Substitutions in a minibinder against a probable 2-phosphosulfolactate phosphatase

The target is a probable 2-phosphosulfolactate phosphatase from Thermaceae.

Target sequence: MKKVRVYPLPPQALPQAEVMLVVDVIRATSTAVMFLEAGAEALWLTAGLEAACALKRNGELLAGEVGGLRPEGFDFGNSPREAALAELAGRTVIHATTNGTKAAHKAAQVAHEVLLASLLNAPAATQLAGRLGSDVAILCAGKEGQVGIDDLYTAGVLAQGLLAEGFEPEGDGAQMALHLAQKPALPLLRASEAALALAREGLAADVDFCAQLGFSERVPRLLERRGEALVFG

Starting binder sequence: MTESQKKKLRRIIIAEARLLLEENPDTSADELKEYILENIGINIPGVSGEDIEEALEEAEEIIEEAKEKLKKV

Folding the sequences together gives this model.
């Protein structure tokens, strides 16, 4: 039986799954999708700016944020719109995130396959997940231990796509997400706490960009663990 | 901007226009243009308003086609 679960936050003891979709829609996983869309050969997720700098050896590009903005000396911030315009063929991006990287590490401990998902790649991500396994979970990263309505909405859209692949929802997390996903994306994302924080920094347009469904067919898939970094391609 | 980047910008503009029209199908072409100019230009370093206006002109026919499709649905 094909089943999909949704975790609005990472539980203390994350159950096993064949495939786990990690969601940090505003902005980490949306930006990760766009780095691959822009041609990046590999994406290295790491848990902080210092760790990202320490990993750089030979021509890798640095991406991250401090208070929503690009850090001094970094090649990119955490804007999916900036990433969408980049020309990254053959390049590696070291992407420093906090919530997204923590969630990805938890997923990697209990799932055979880990994919990064957002609204931008939702059709492709659900199609790939359905091909990779019949026990799929969607893990929302949260924001400093709090549920984000933006992530839960995105999980609902992903769950809808999996239902179209013959999956059945399991648990209250999936039910809440599916109910939420009946709403239009743009007003819902704009009202989220993550979106309001970005708007105060002049980055509201990144929120609107994250609300687009199916902009990219690229699905970052975990390839290997490299110390504290996770390599996606 | 390179030609590859101009193509990417046009794609972003079209996608944003479609999203806004899905939310509010009665949005005028002038309202769409104003929104796109203000929102895209703020967050992409090295992209000028002139770059955005040029991309809008190139995308205008596609945007109008999208508006016609939404009226049928």
């Amino acid at each position: 039986m094909k089943k999909v679960r949704v975790y609005p936050l990472p539980p203390q003891a994350l159950p096993q799954a064949e495939v786990m979709l990690v969601v940090d829609v505003i902005r980490a996983t949306s930006t990760a999708v766009m780095f691959l869309e822009a041609g990046a050969e590999a994406l290295w997720l790491t848990a902080g700016l210092e760790a990202a700098c320490a990993l750089k050896r030979n021509g890798e590009l640095l991406a991250g944020e401090v208070g929503g903005l690009r850090p001094e000396g970094f090649d990119f911030g955490n804007s999916p719109r900036e990433a969408a315009l980049a020309e990254l063929a053959g390049r590696t991006v070291i992407h420093a995130t906090t919530n997204g990287t923590k969630a990805a590490h938890k997923a990697a401990q209990v799932a055979h396959e880990v994919l990064l998902a957002s609204l931008l790649n939702a059709p492709a991500a659900t199609q790939l997940a359905g091909r990779l396994g019949s026990d799929v979970a969607i893990l929302c990263a949260g924001k400093e231990g709090q549920v984000g309505i933006d992530d839960l909405y995105t999980a609902g859209v992903l769950a809808q796509g999996l239902l179209a692949e013959g999956f059945e929802p399991e648990g209250d997390g999936a039910q809440m997400a599916l109910h939420l996903a009946q709403k239009p994306a743009l007003p819902l994302l704009r009202a989220s706490e993550a979106a309001l924080a970005l708007a105060r920094e002049g980055l509201a347009a990144d929120v609107d960009f994250c609300a687009q469904l199916g902009f990219s067919e690229r699905v970052p898939r975990l390839l290997e663990r490299r110390g504290e970094a996770l390599v996606f391609g | 901007m390179t030609e590859s980047q101009k193509k990417k910008l046009r794609r972003i503009i079209i996608a944003e226009a479609r999203l806004l029209l899905e939310e509010n199908p009665d949005t005028s072409a002038d309202e769409l243009k104003e929104y796109i100019l203000e929102n895209i230009g703020i967050n992409i370093p090295g992209v000028s308003g002139e770059d955005i206006e040029e991309a809008l002109e190139e995308a205008e026919e596609i945007i109008e086609e999208a508006k016609e499709k939404l009226k049928k649905v």

All structures and effects on binding described here are computed predictions, not laboratory measurements.

The first variant changes binder Ile12 to Val and Glu16 to Lys, and its predicted binding is far inferior to that of the starting design, our baseline. In the baseline's first helix, Ile12 rests against target Ala84, Leu85 and Phe209, while Glu16 forms a salt bridge with target Arg81. The variant cannot be placed reliably. Lysine may repel the arginine and valine may underfill the hydrophobic patch, but the two effects cannot be separated.

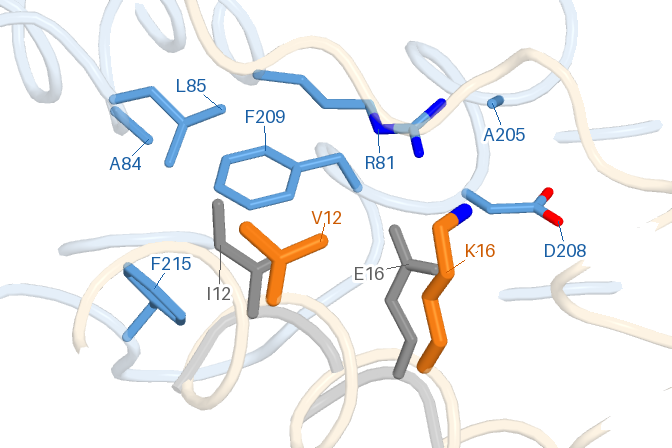
Ile12 to Val and Glu16 to Lys are overlaid on the baseline pose near target Arg81, Leu85 and Phe209, with old side chains gray, new ones orange and target residues blue. Here and below, any dashes link polar atoms that lie close in one sampled model; the text counts only contacts that most of the models share.

Given Thr2 to Tyr, Lys8 to Tyr, Ala15 to Thr and Asn39 to Phe, the model expects greatly diminished binding. The original residues contact target Glu87, Leu85 and Ala86, Phe215, and Arg81 and Ala205, respectively. Every replacement is bulkier, so crowding may explain why no dependable complex emerges.

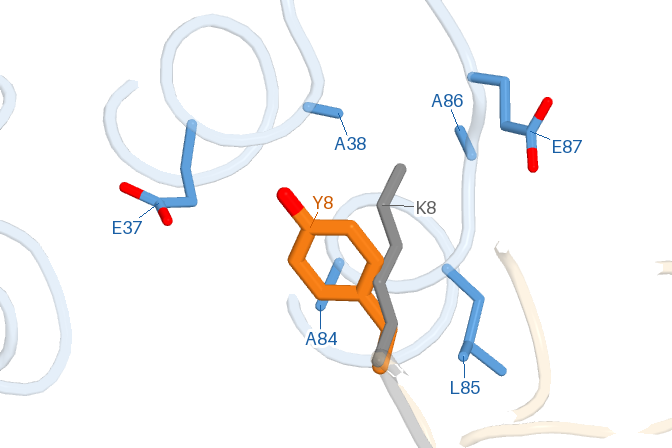
Lys8 to Tyr is overlaid on the baseline pose near target Leu85, Ala86 and Glu87.

Once Ile40 to Leu is introduced, the predicted interaction persists essentially unaltered. Both isomers lie against target Arg81 from the binder's second helix, suggesting that their branching matters little here. The baseline keeps isoleucine.

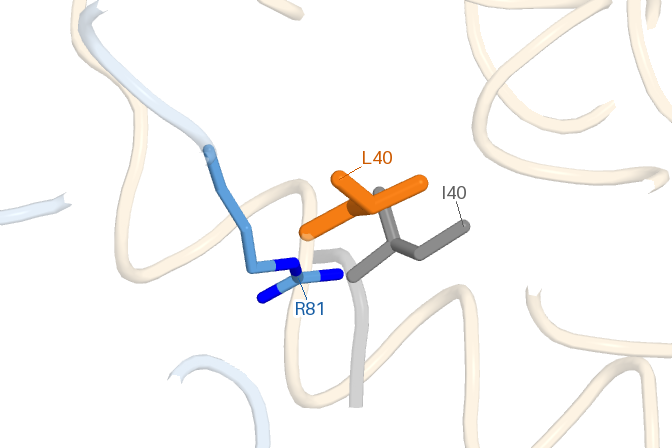
Ile40 to Leu is shown beside target Arg81.

With Asn39 to Trp in place, the binder is predicted to fall far short of the baseline. Asn39, in the second helix, sits against target Ala205 and hydrogen-bonds through its backbone to target Arg81. The variant has no trustworthy bound arrangement, perhaps because an indole ring cannot fit where the backbone approaches so closely.

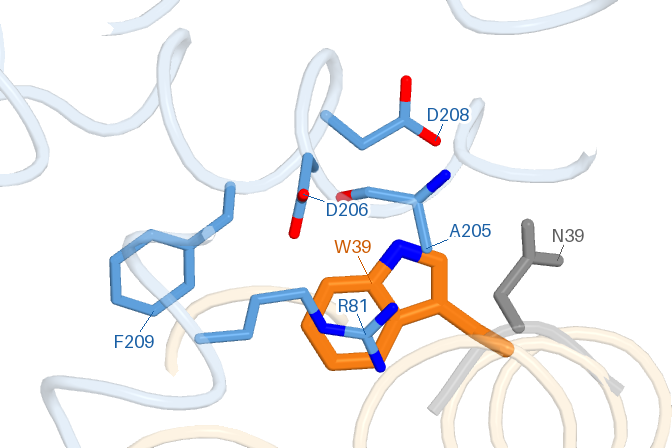
Asn39 to Trp is overlaid on the baseline pose near target Arg81 and Ala205.

Set against the baseline, the Glu16 to Asp variant shows superior predicted binding. Aspartate keeps the salt bridge to target Arg81 and adds a hydrogen bond to target Gln212. Binder Ala15 and Leu19 also reach that glutamine, while binder Ile40 leaves the arginine. The same charge on a shorter side chain may let the first helix settle closer. This becomes the baseline.

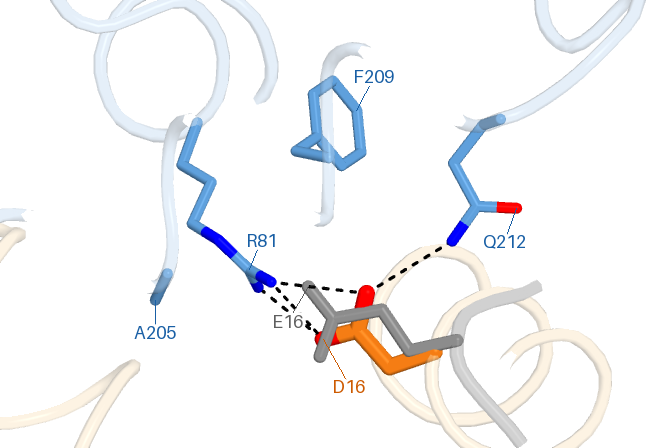
Glu16 to Asp is shown with target Arg81 and Gln212.

Given Asn43 to Ser, the model expects improved binding. At the end of the second helix, asparagine only grazes target Gly202, Leu203 and Ala205, whereas serine brushes target Ser79, Arg81, Glu82 and Asp206. Binder Tyr35 gains packing against target Asp208, but binder Leu9 and Ile12 each lose a hydrophobic contact. These shifts do not clearly explain the gain. Ser43 is carried forward.

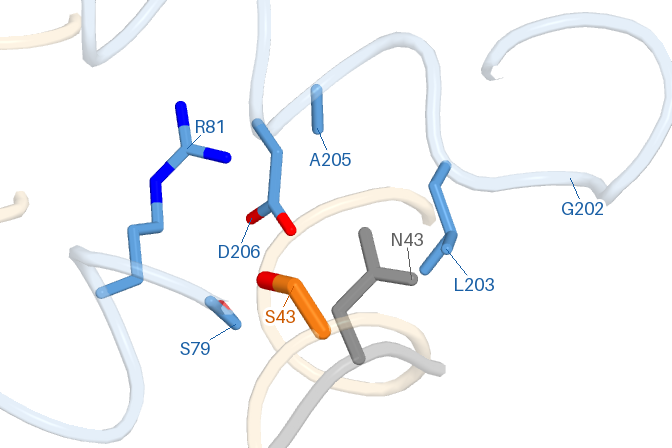
Asn43 to Ser is shown among target Ser79, Arg81, Leu203 and Asp206.

Once Leu19 to Tyr is introduced, the modelled interaction weakens sharply. From the first helix, leucine touches target Leu186, Asp208 and Gln212, and tyrosine trades the aspartate for target Ala211. Binder Ala15 loses its backbone hydrogen bond to target Gln212, and binder Tyr35 its packing against target Asp208. The larger ring may displace this part of the interface.

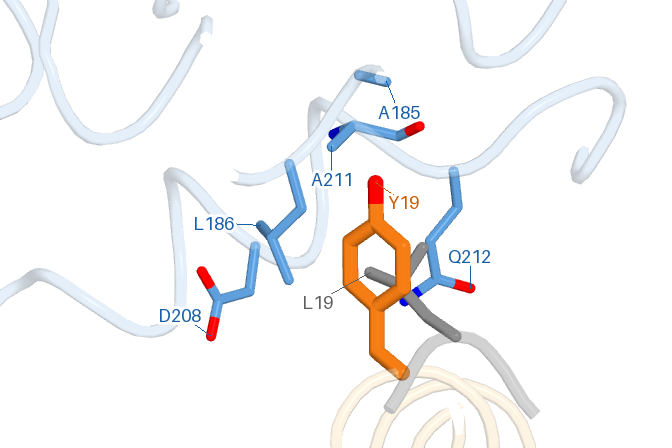
Leu19 to Tyr is shown with target Leu186, Asp208, Ala211 and Gln212.

With Arg11 to Lys, Ile12 to Leu, Tyr35 to Phe and Ile44 to Thr in place, the binder is predicted to underperform the baseline. Lys11 preserves arginine's contacts with target Glu37 and Phe215, and Leu12 reaches target Leu85 and Phe209. However, Phe35 lacks the hydroxyl that bonded to target Asp208, Thr44 loses target Arg81 and Glu82, and binder Asp16 no longer bonds to target Gln212. No single loss can be blamed.

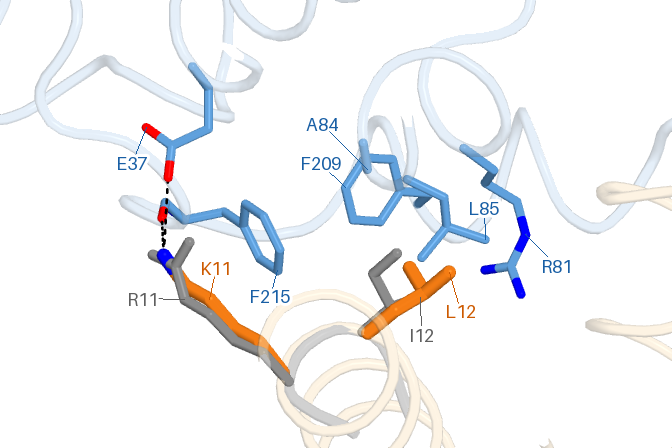
Ile12 to Leu and Arg11 to Lys are shown with target Glu37, Leu85, Phe209 and Phe215.

A variant combining Ile12 to Leu, Tyr35 to Phe, Ile36 to Val and Ile42 to Thr is set against the baseline, and its computed binding is inferior. Leu12 again reaches target Leu85 and Phe209, and the same hydrogen bonds to target Asp208 and Gln212 disappear. Binder positions 36 and 42 have little or no target contact, so any effect there may come through the second helix's own packing.

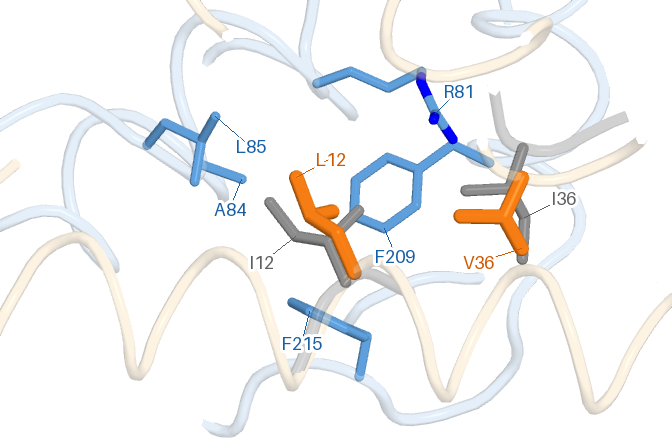
Ile12 to Leu and Ile36 to Val are shown with target Ala84, Leu85 and Phe209.

Given Arg11 to Met and Asn39 to Ile, the model expects much poorer binding. Methionine still lies against target Phe215 but loses both the hydrogen bond to its backbone and the salt bridge to target Glu37. Binder Lys8 turns toward that glutamate, leaving target Leu85 and Ala86, and binder Ser4 releases target Glu87. The missing charge is a plausible cause, although Ile39, still touching target Ala205, may contribute.

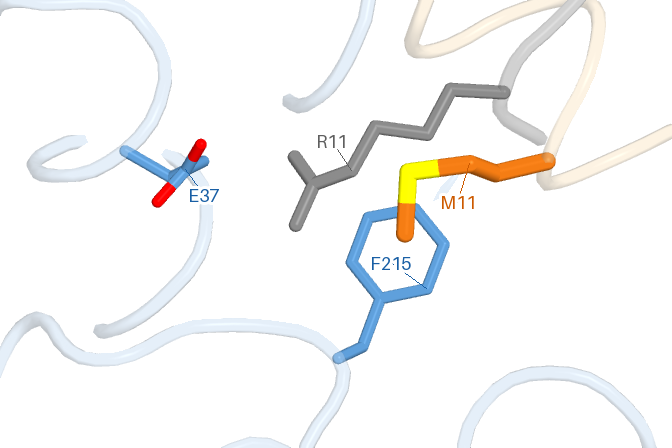
Arg11 to Met is shown with target Glu37 and Phe215.

Once Ile12 to Leu, Glu34 to Gln, Tyr35 to Glu and Ile44 to Asn are introduced, the predicted interaction strengthens. Leu12 keeps target Arg81 and exchanges target Ala84 for Leu85 and Phe209. Binder Leu9 regains target Leu85, which is now the only partner of binder loop position 44. Gln34 and Glu35 make no lasting target contact, and the hydrogen bonds to target Asp208 and Gln212 vanish. Better hydrophobic packing may compensate, but Leu12 also appears in two poorer variants, so it cannot take the credit alone. All four substitutions enter the baseline.

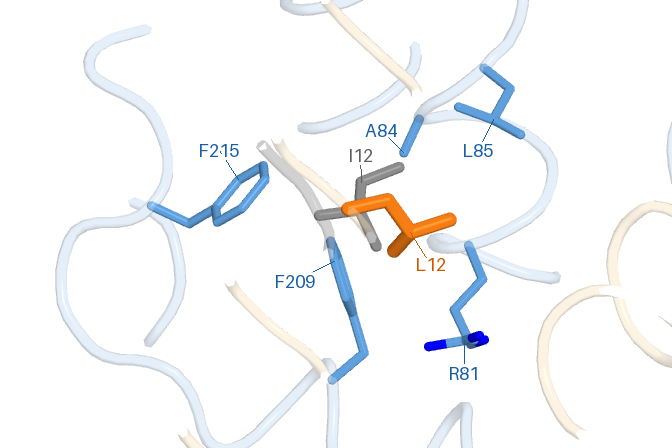
Ile12 to Leu is shown with target Arg81, Leu85 and Phe209.

With Ser4 to Asn, Gln5 to Asn, Ala15 to Ser and Ser43 to Arg in place, the binder is predicted to trail the baseline badly. In the baseline, Ser4 and Gln5 meet target Glu87, Ala15 skims target Gln212 and Phe215, and Ser43 lies against target Arg81. The variant finds no convincing placement, possibly because Arg43 brings bulk and like charge beside that arginine.

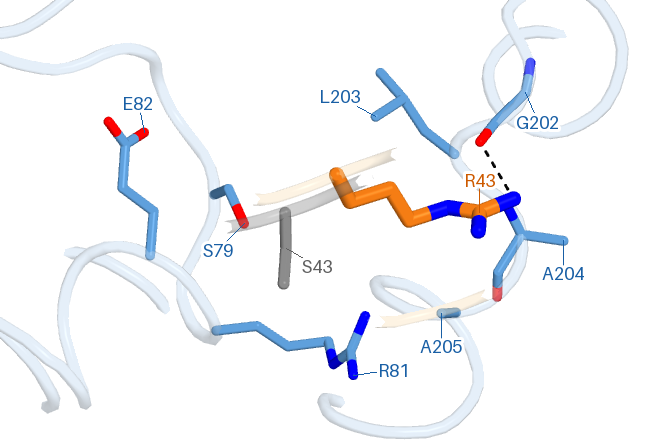
Ser43 to Arg is overlaid on the baseline pose near target Ser79, Arg81 and Glu82.

Compared with the baseline, a variant carrying Ser4 to Lys, Lys8 to Tyr, Glu23 to Asp and Asn44 to Val has far inferior predicted binding. Baseline Lys8 bonds to the target backbone at Ala38 and Ala86 and pairs with target Glu87, while Glu23 pairs with target Arg190. Tyrosine lacks lysine's charge, and aspartate may not reach far enough. With the variant's placement uncertain, both explanations are tentative.

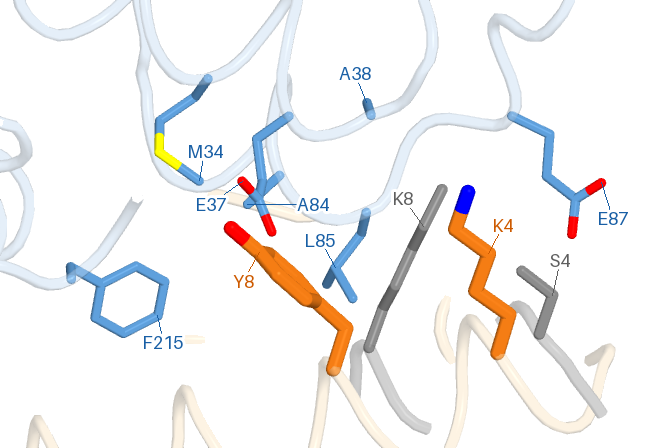
Lys8 to Tyr and Ser4 to Lys are overlaid on the baseline pose near target Ala38, Leu85 and Glu87.

Given Glu35 to Phe, the model expects essentially unaltered binding. Neither residue holds a target contact, which may explain why such different chemistry is tolerated. Glu35 stays.

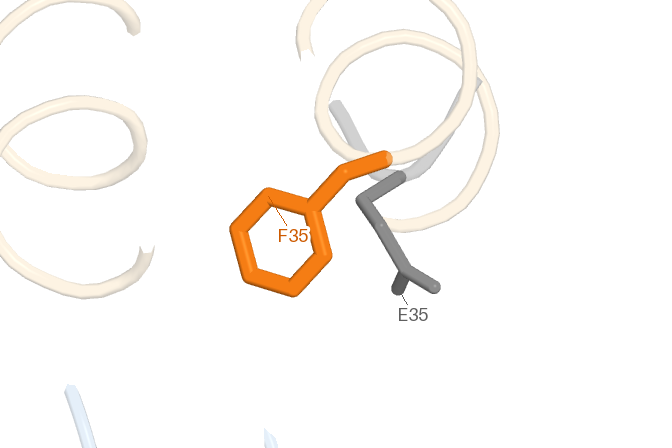
Glu35 to Phe is shown with no target residue close enough to draw.

Once Glu22 to Gln is introduced, the computed interaction remains about the same. This first-helix position does not engage the target with or without its charge, and the baseline is unchanged.

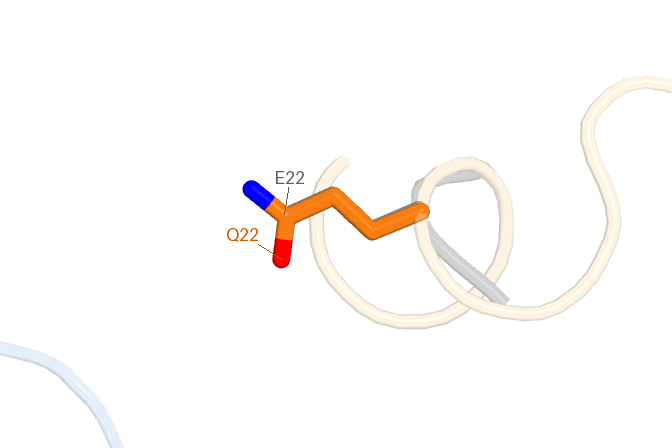
Glu22 to Gln is shown with no target residue nearby.

With Leu19 to Thr and Lys72 to Ala in place, the binder is predicted to outbind the baseline. Threonine keeps leucine's contact with target Asp208 and replaces packing against target Gln212 with a hydrogen bond. Binder Ala15 now nestles against target Phe209 and Gln212, regaining its backbone bond to the latter. A small polar residue seems to suit these polar neighbours. Position 72, in the binder's third helix, makes no lasting target contact, though its effect is not isolated. Both substitutions are kept.

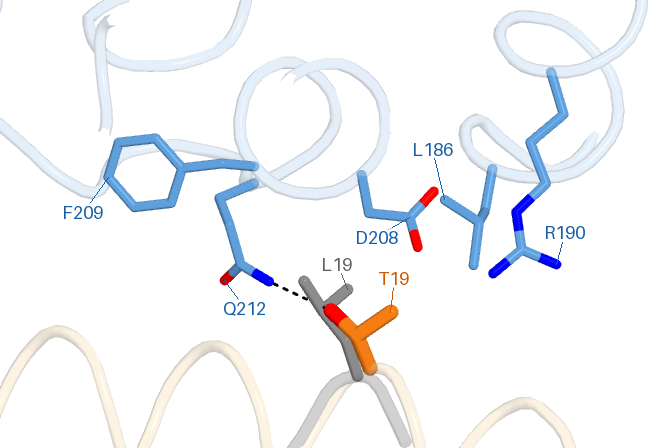
Leu19 to Thr is shown with target Asp208, Phe209 and Gln212.

The variant with Thr19 to Leu, Ser43 to Asp, Asn44 to Ile and Glu60 to Lys is set against the baseline, and its predicted binding is far inferior. Leu19 forfeits the hydrogen bond to target Gln212, and binder Ala15 leaves target Phe209. Asp43 replaces serine's hydrogen bond to target Arg81 with a salt bridge, Ile44 retains target Leu85, and Lys60 has no lasting target partner. These contacts only partly explain so large a drop.

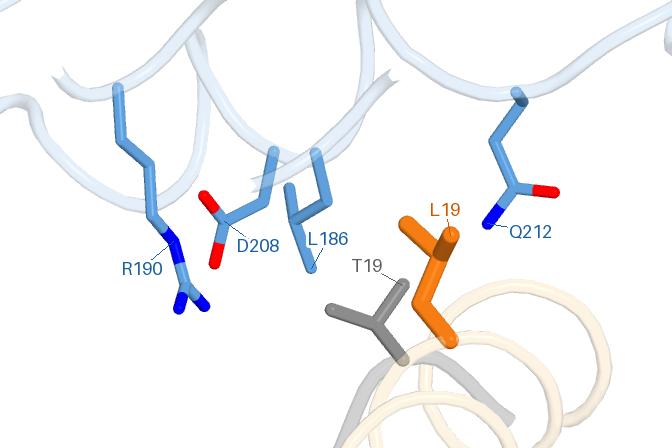
Thr19 to Leu is shown with target Asp208 and Gln212.

The best design overall carries Leu12, Asp16, Thr19, Gln34, Glu35, Ser43, Asn44 and Ala72, and is predicted to bind far better than the start.

Final binder sequence: MTESQKKKLRRLIIADARTLLEENPDTSADELKQEILENIGISNPGVSGEDIEEALEEAEEIIEEAKEKLKAV

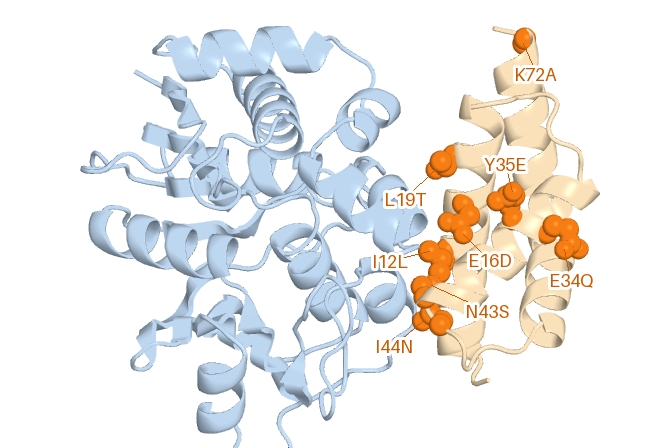
The final complex shows the target in pale blue and the binder in pale orange, with substituted side chains as orange spheres.

The predictions favor an interface carried mainly by the binder's first helix. At its centre, hydrophobic Leu9 and Leu12 and small Ala15 cover the patch formed by target Leu85, Phe209 and Phe215. Complementary charges surround them: binder Lys8, Arg11, Asp16 and Glu23 pair with target Glu87, Glu37, Arg81 and Arg190, respectively. Short polar side chains suit the margins, with binder Ser4, Thr19 and Ser43 hydrogen-bonding to target Glu87, Gln212 and Arg81, and binder Asn39 and Asn44 resting against target Ala205 and Leu85.

The predictions disfavor large aromatic residues at binder positions 19 and 39. Less certainly, since the evidence comes from combined substitutions, they also disfavor removing the positive charge at binder position 8 or 11, or placing one at 16 or 43, facing target Arg81.